Researcher: The target is a DUF5348 domain-containing protein from Fusobacteriaceae: MLDKKYIGFLKELKSLKSSASNLLKSDSGEEFENIKCHEIIGYLKVEIENALHEMELLSKTTLEGKLVLNSQGRFNLDTAQELYFTCGSPIELLIDGEWYRGRVESDGDDYYFYNYESENQTLEEGMKARIRVDRG

The starting minibinder is: MSRLLREMVELVRRMSSYDQRILLLMVMRYDRYGGESEREFIAQAAEYMSEEGVELVREIFRRQREEGVIGSYRYARELVEEIRELLRR

Backbone model:
Amino acid sequence: MLDKKYIGFLKELKSLKSSASNLLKSDSGEEFENIKCHEIIGYLKVEIENALHEMELLSKTTLEGKLVLNSQGRFNLDTAQELYFTCGSPIELLIDGEWYRGRVESDGDDYYFYNYESENQTLEEGMKARIRVDRG
Amino acid sequence: MSRLLREMVELVRRMSSYDQRILLLMVMRYDRYGGESEREFIAQAAEYMSEEGVELVREIFRRQREEGVIGSYRYARELVEEIRELLRR
Repeated sequence: MLDKKYIGFLKELKSLKSSASNLLKSDSGEEFENIKCHEIIGYLKVEIENALHEMELLSKTTLEGKLVLNSQGRFNLDTAQELYFTCGSPIELLIDGEWYRGRVESDGDDYYFYNYESENQTLEEGMKARIRVDRG
Repeated sequence: MSRLLREMVELVRRMSSYDQRILLLMVMRYDRYGGESEREFIAQAAEYMSEEGVELVREIFRRQREEGVIGSYRYARELVEEIRELLRR
């Protein structure tokens, strides 16, 4: 699903992350400019890690289903009944004809969809959902 | 602002500006992408932040667990906004 050009860019980001990691292993010393560049590279490496995390997730295939409650009060997909969601579990929901990325969270009483791009909402049986799976 | 969020912000205020910026980027990752456990988050913070900064992060997670928030930053979006405000000053 993800185009080869983006997968190729993933490889470049990983290489740059390694370069940043190697540089950050040594002390910057006491020169002002070296201290500031060391800090900038630290910020940059965290941003690269963030980008890699997201792009690697998006490079995976999806397993789509509907949310159902199991006997223990936890949600799972009807297409993957042996796997149930816990707090922090990534999930994508179809809301008003559009897919949204988010995760499962709990407020202590109910499980809800923590929406990364829009408003959160309570999880309910019958919602169309999907997870990212390793298939290649 | 909730009491938990206020307490978390006070802990962040005690960090260096460098540690605050690292934390901002890490919480933004969690807010937008999710998926990290508390243990993984702390291990990654230790790669960048001072020992004092990491201990303050541990305390933030401790405060969240006391309020029943386990394995996540429930207020990640709000915390990002507060850290941005701190760094603007």

Modeller: Every structure and binding outcome here is computed, not measured.

Researcher: The first change is A76D, in the binder's helix 5, where alanine only grazes the target's R103 and Y114. Is it tolerated without loss of affinity?

Modeller: Yes, and predicted affinity even improves, so this becomes the baseline. The aspartate makes no stable contact. Elsewhere, binder R32 settles against the target's Y116 and takes over a backbone hydrogen bond to it from binder G34. Any benefit seems indirect.

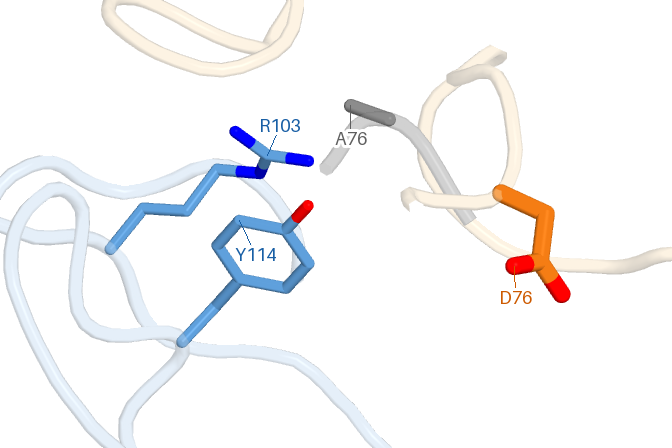
A76D is shown near target R103 and Y114, with the old side chain gray, the new one orange and target residues blue. Each close-up shows one of several predicted models, with close polar atoms joined by dashes; the text counts only contacts that most of the models share.

Researcher: Binder G71 sits in a loop, brushing the target's C87 and E105. Could G71N weaken the interaction?

Modeller: Unlikely; it is predicted to stay similar. Asparagine finds no lasting partner, which may be why it adds nothing, and binder R32 stops resting on the target's Y116. The baseline keeps glycine.

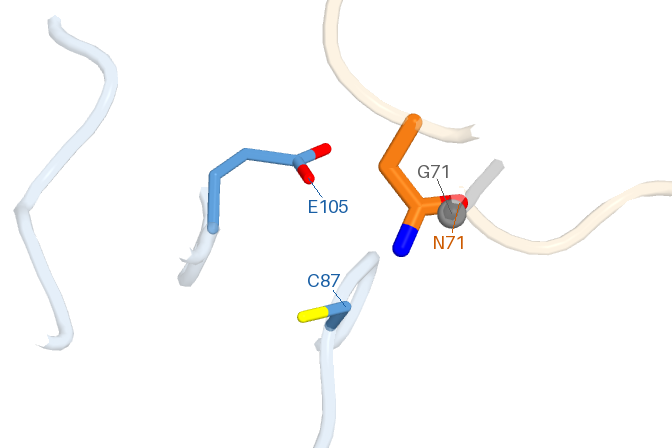
G71N is shown with target C87 and E105.

Researcher: In the binder's helix 2, R21 lies against the target's Y43. Is R21L a gain or a loss for binding?

Modeller: A predicted loss, so arginine stays. The variant cannot be placed reliably on the target, which leaves no new contacts to interpret. Perhaps the shorter, branched leucine cannot reproduce the way arginine lies along an aromatic ring.

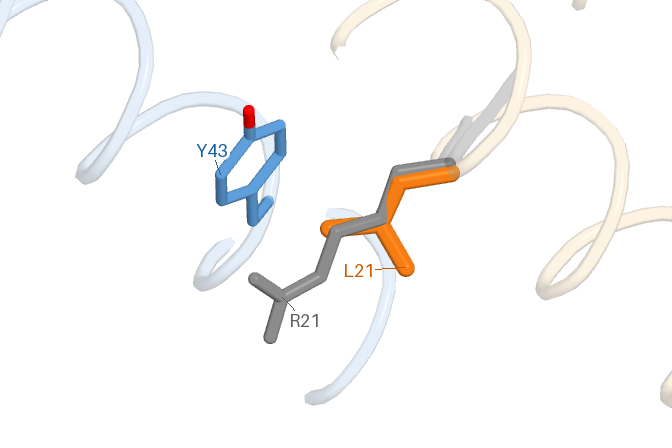
R21L is shown with target Y43.

Researcher: Q44, in the binder's helix 3, has no consistent contact with the target. Could Q44R cost the binder some of its grip?

Modeller: No, the modelled grip tightens, and this is the new baseline. Arginine forms a salt bridge with the target's E49 and a hydrogen bond with its N50. Binder R29 gives up those same bonds and instead packs against and hydrogen-bonds to the target's H53. A long, positive side chain probably suits this acidic stretch of the target's helix, putting an idle position to work.

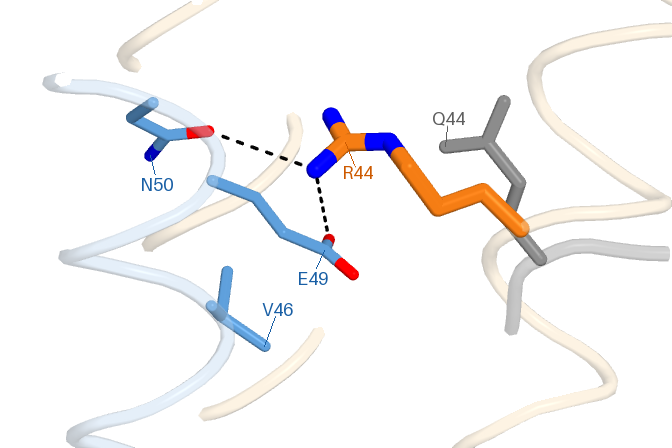
Q44R is shown with target V46, E49 and N50.

Researcher: In this baseline, binder D76 forms a salt bridge with the target's R103. Is D76E an upgrade or a downgrade?

Modeller: Neither; the prediction is a sideways move, and aspartate stays. Glutamate keeps the salt bridge, so either length of acid apparently serves. Nearby, binder R77 trades a hydrogen bond with the target's Y114 for bonds to the backbone of its Y116 and S118, and binder V80 meets that Y116.

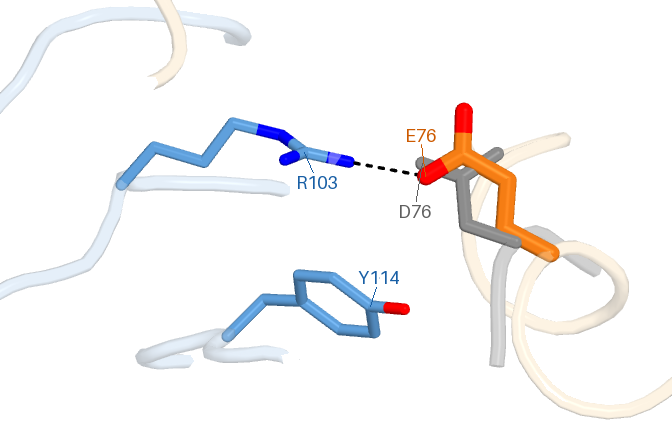
D76E is shown with target R103 and Y114.

Researcher: L25, in the binder's helix 2, nestles against the target's Y43, V46 and E47, and its backbone hydrogen-bonds to the target's N50. Is L25E tolerated without loss of affinity?

Modeller: No, predicted affinity falls sharply, and leucine is kept. Glutamate still touches the target's V46 and E47, but loses Y43 and the bond to N50. It also brings a negative charge close to that E47. Repulsion, together with the cost of putting a charge against a largely nonpolar patch, is the likely cause. New contacts between binder R77 and the target's Y116 do not compensate.

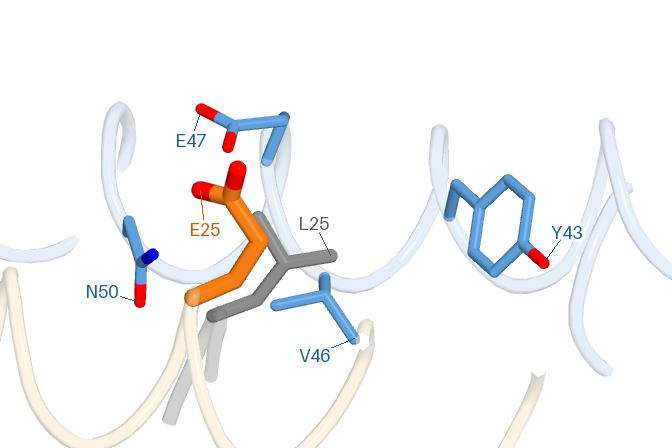
L25E is shown with target Y43, V46, E47 and N50.

Researcher: Binder R44 bonds with the target's E49 and N50. Could R44T weaken the interaction?

Modeller: Yes, it is expected to, so arginine remains. Threonine holds no stable contact, and binder R29 lets go of the target's H53. Glutamine also failed to engage from here, which suggests that this position needs reach and positive charge.

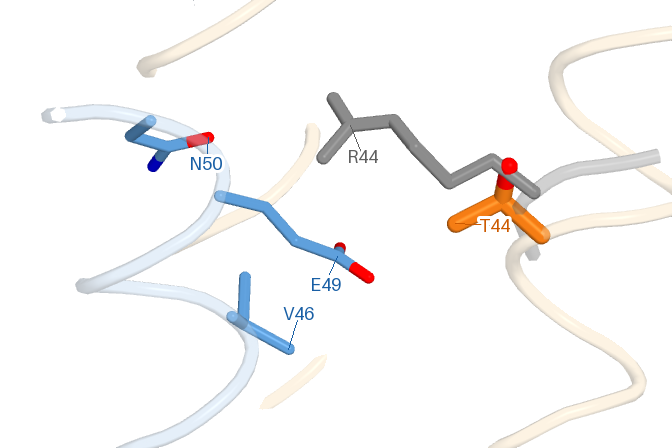
R44T is shown with target V46, E49 and N50.

Researcher: S72, in a binder loop, makes only glancing contact with the target's E105. Is S72F a gain or a loss?

Modeller: Seemingly neither; binding is computed to be about the same, and serine stays. The ring finds no steady place on the target, which may explain that. Elsewhere, binder R29 and D31 gain salt bridges with the target's E54 and R103 respectively, while R29 leaves the target's H53 and binder Y30 loses its backbone bond to R103.

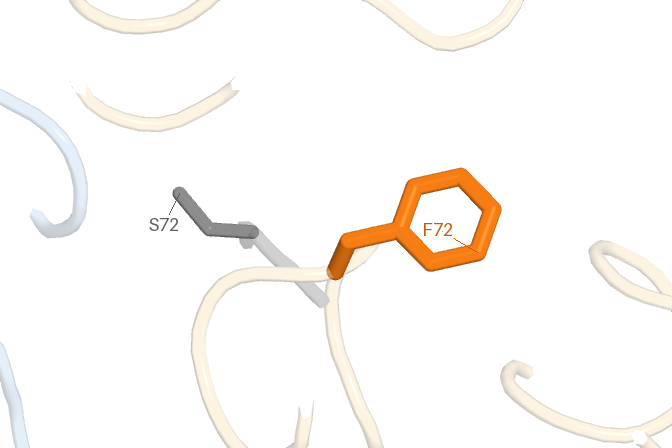
S72F is shown with the old binder laid onto the new pose and no target residue close enough to draw.

Researcher: Y48, in the binder's helix 3, rests on the target's K45 and V46 and hydrogen-bonds to its E49. Could Y48N cost the binder some grip?

Modeller: No, the predicted grip tightens, and the change joins the baseline. Asparagine hydrogen-bonds to both K45 and E49 of the target while still touching V46. Its amide can accept a bond from lysine and donate one to glutamate, which plausibly suits this site. Binder I22, R29 and R32 also gain contacts with the target's V46, E54 and Y116 respectively, though binder E47 loses its salt bridge to K45.

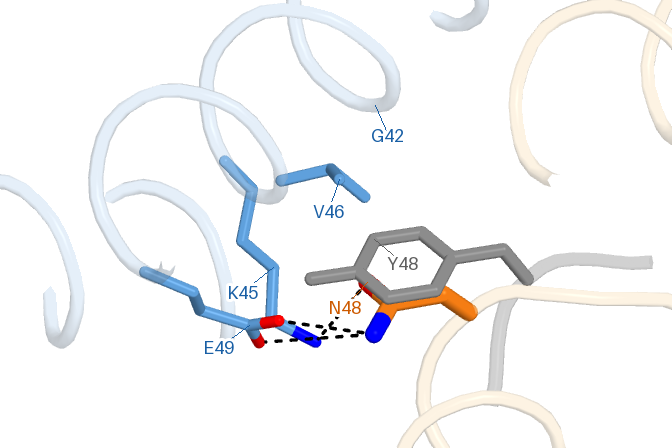
Y48N is shown with target G42, K45, V46 and E49.

Researcher: Next door, the binder's E47 makes a backbone hydrogen bond to the target's K45 and sits near the like-charged target E49. Is E47D an upgrade or a downgrade?

Modeller: Neither, by prediction, so glutamate is retained. Aspartate keeps the backbone bond and no longer crowds the target's E49. That repulsion was presumably minor, and a backbone bond need not depend on side-chain length.

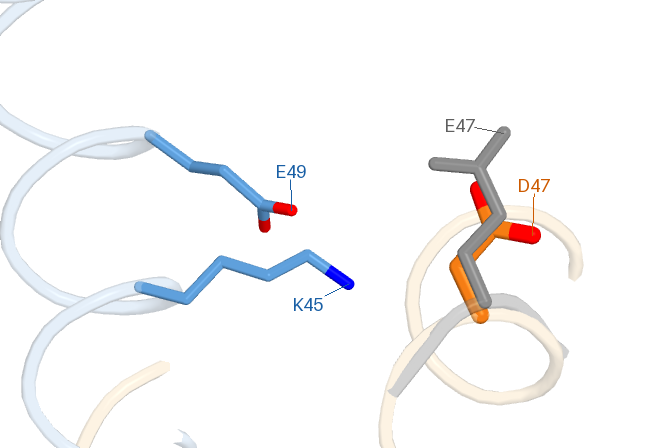
Binder E47D is shown with target K45 and E49.

Researcher: Binder N48 bonds to the target's K45 and E49 and touches its V46. Is N48F tolerated without loss of affinity?

Modeller: No, computed affinity drops, and asparagine stays. Phenylalanine lies against the same residues but cannot make those hydrogen bonds. Binder R29, D31 and R32 also lose interactions with the target. Alongside the tyrosine result, this suggests that polar bonding matters more here than aromatic bulk.

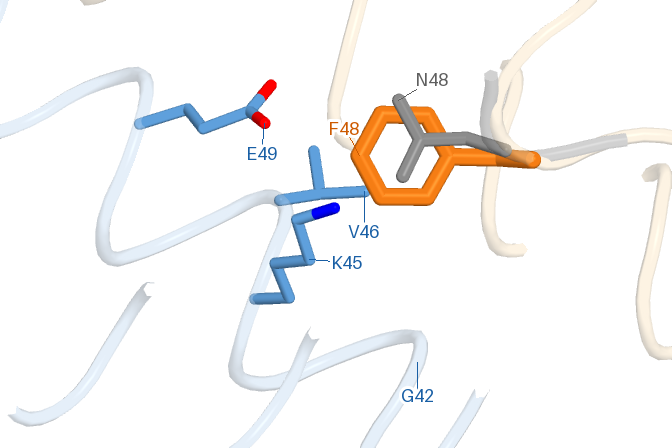
N48F is shown with target G42, K45, V46 and E49.

Researcher: Y75, in the binder's helix 5, just skims the target's R103. Could Y75D weaken the interaction?

Modeller: Unlikely; modelled binding stays similar, and the baseline is unchanged. Despite its opposite charge, aspartate forms no lasting pair with that arginine. The position seems too peripheral to matter much.

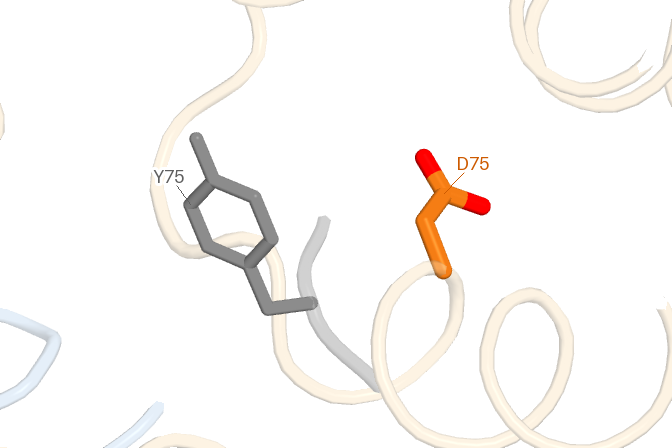
Y75D is shown with the old binder laid onto the new pose and no target residue near enough to draw.

Researcher: Y33, in the binder's helix 2, leans on the target's E54 and R101. Is Y33Q a gain or a loss?

Modeller: A loss, according to the prediction, so tyrosine stays. Glutamine touches the target's H53 and E54, hydrogen-bonds to the backbone of its N50, and bonds through its own backbone to the target's Y116. But the R101 contact goes, as do binder R29's salt bridge to E54 and binder R32's packing against Y116. The broad ring may support this arrangement in a way that extra hydrogen bonds cannot replace.

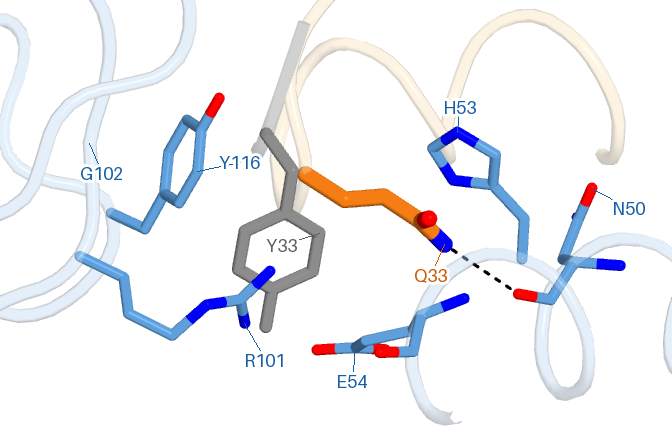
Y33Q is shown with target N50, H53, E54, R101 and Y116.

Researcher: Binder D76 now only brushes the target's R103. Could D76A, which restores the starting residue, cost some grip?

Modeller: No, the grip is predicted to tighten, and alanine returns to the baseline. It too only brushes R103, while binder D31 and R77 lose contacts with the target's Y114, so the contacts do not explain the gain. The opposite change was favored before positions 44 and 48 changed, so the preference may depend on the rest of the interface.

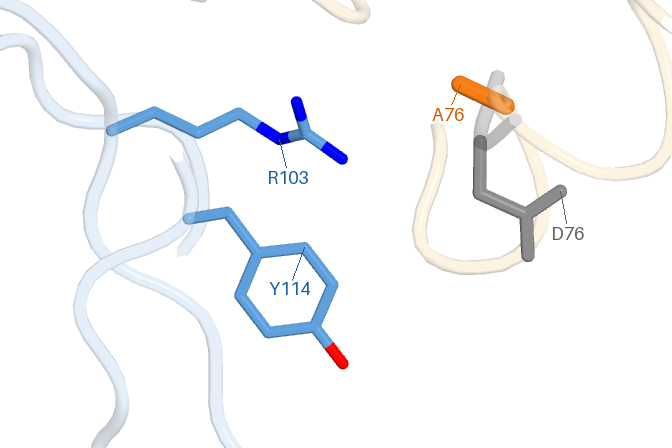
D76A is shown with target R103 and Y114.

Researcher: R32, in the binder's helix 2, rests against the target's Y116. Is R32S an upgrade or a downgrade?

Modeller: A sideways move in predicted binding, so arginine is kept. Serine still touches that tyrosine and adds a hydrogen bond to it. The contact apparently requires neither a long side chain nor a charge.

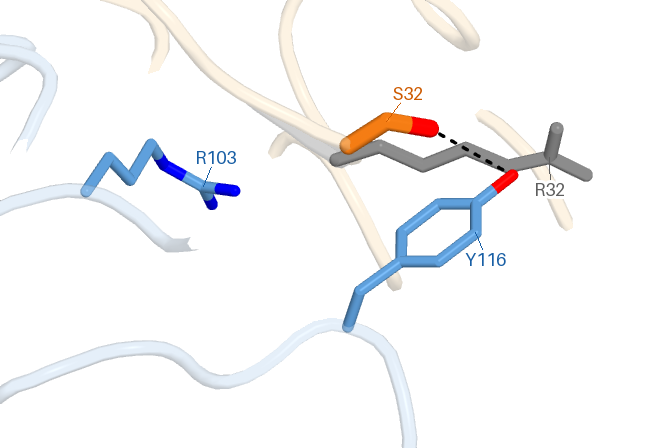
R32S is shown with target R103 and Y116.

Researcher: I22, in the same binder helix, sits against the target's Y43 and V46. Is I22V tolerated without loss of affinity?

Modeller: Yes, with predicted affinity essentially unchanged, and the baseline keeps isoleucine. Valine reaches the same residues, so a slightly smaller branched, nonpolar side chain seems sufficient.

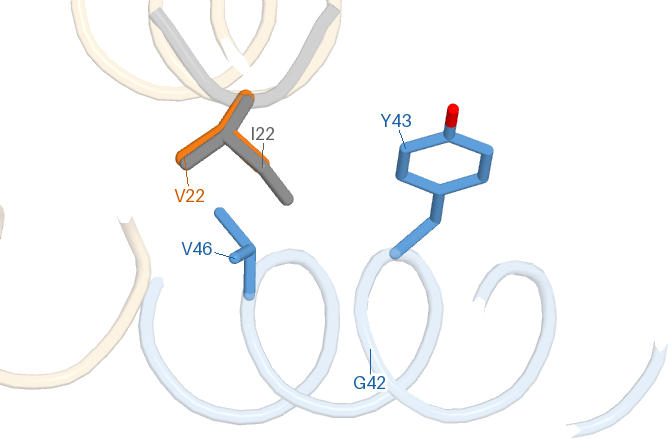
I22V is shown with target G42, Y43 and V46.

Researcher: Which design is best overall?

Modeller: The one carrying Q44R and Y48N, with position 76 back at alanine. It is predicted to bind far better than the start, and its interface is modelled with confidence. Its sequence is: MSRLLREMVELVRRMSSYDQRILLLMVMRYDRYGGESEREFIARAAENMSEEGVELVREIFRRQREEGVIGSYRYARELVEEIRELLRR

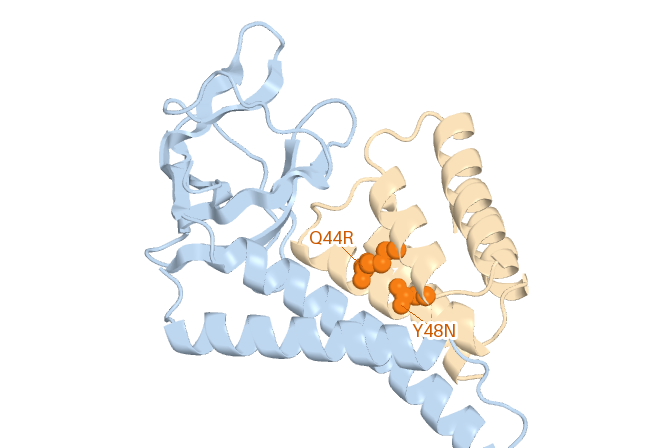
The final complex is shown with the target pale blue, the binder pale orange and side chains that differ from the start as orange spheres.

Researcher: What does this target want from a binder?

Modeller: The predictions favor binder helices 2 and 3 lying against the target's helical stretch from E39 to E54. Around the target's Y43 and V46, they favor close, largely nonpolar packing from binder Y18, R21, L25 and either isoleucine or valine at 22. Around its K45, E49 and N50, they favor matched polar partners: a long, positive arginine at binder position 44 and a compact amide at 48. Further along, binder R29 engages the target's H53 and E54, and the ring of binder Y33 spans its E54 and R101.

Above all, the predictions argue against an acid at binder position 25, beside the target's E47. They also disfavor leucine at 21, threonine at 44, an aromatic ring at 48 and glutamine at 33. The changes tried at binder positions 32, 47, 71, 72 and 75 make little predicted difference, and 76 shows no consistent preference.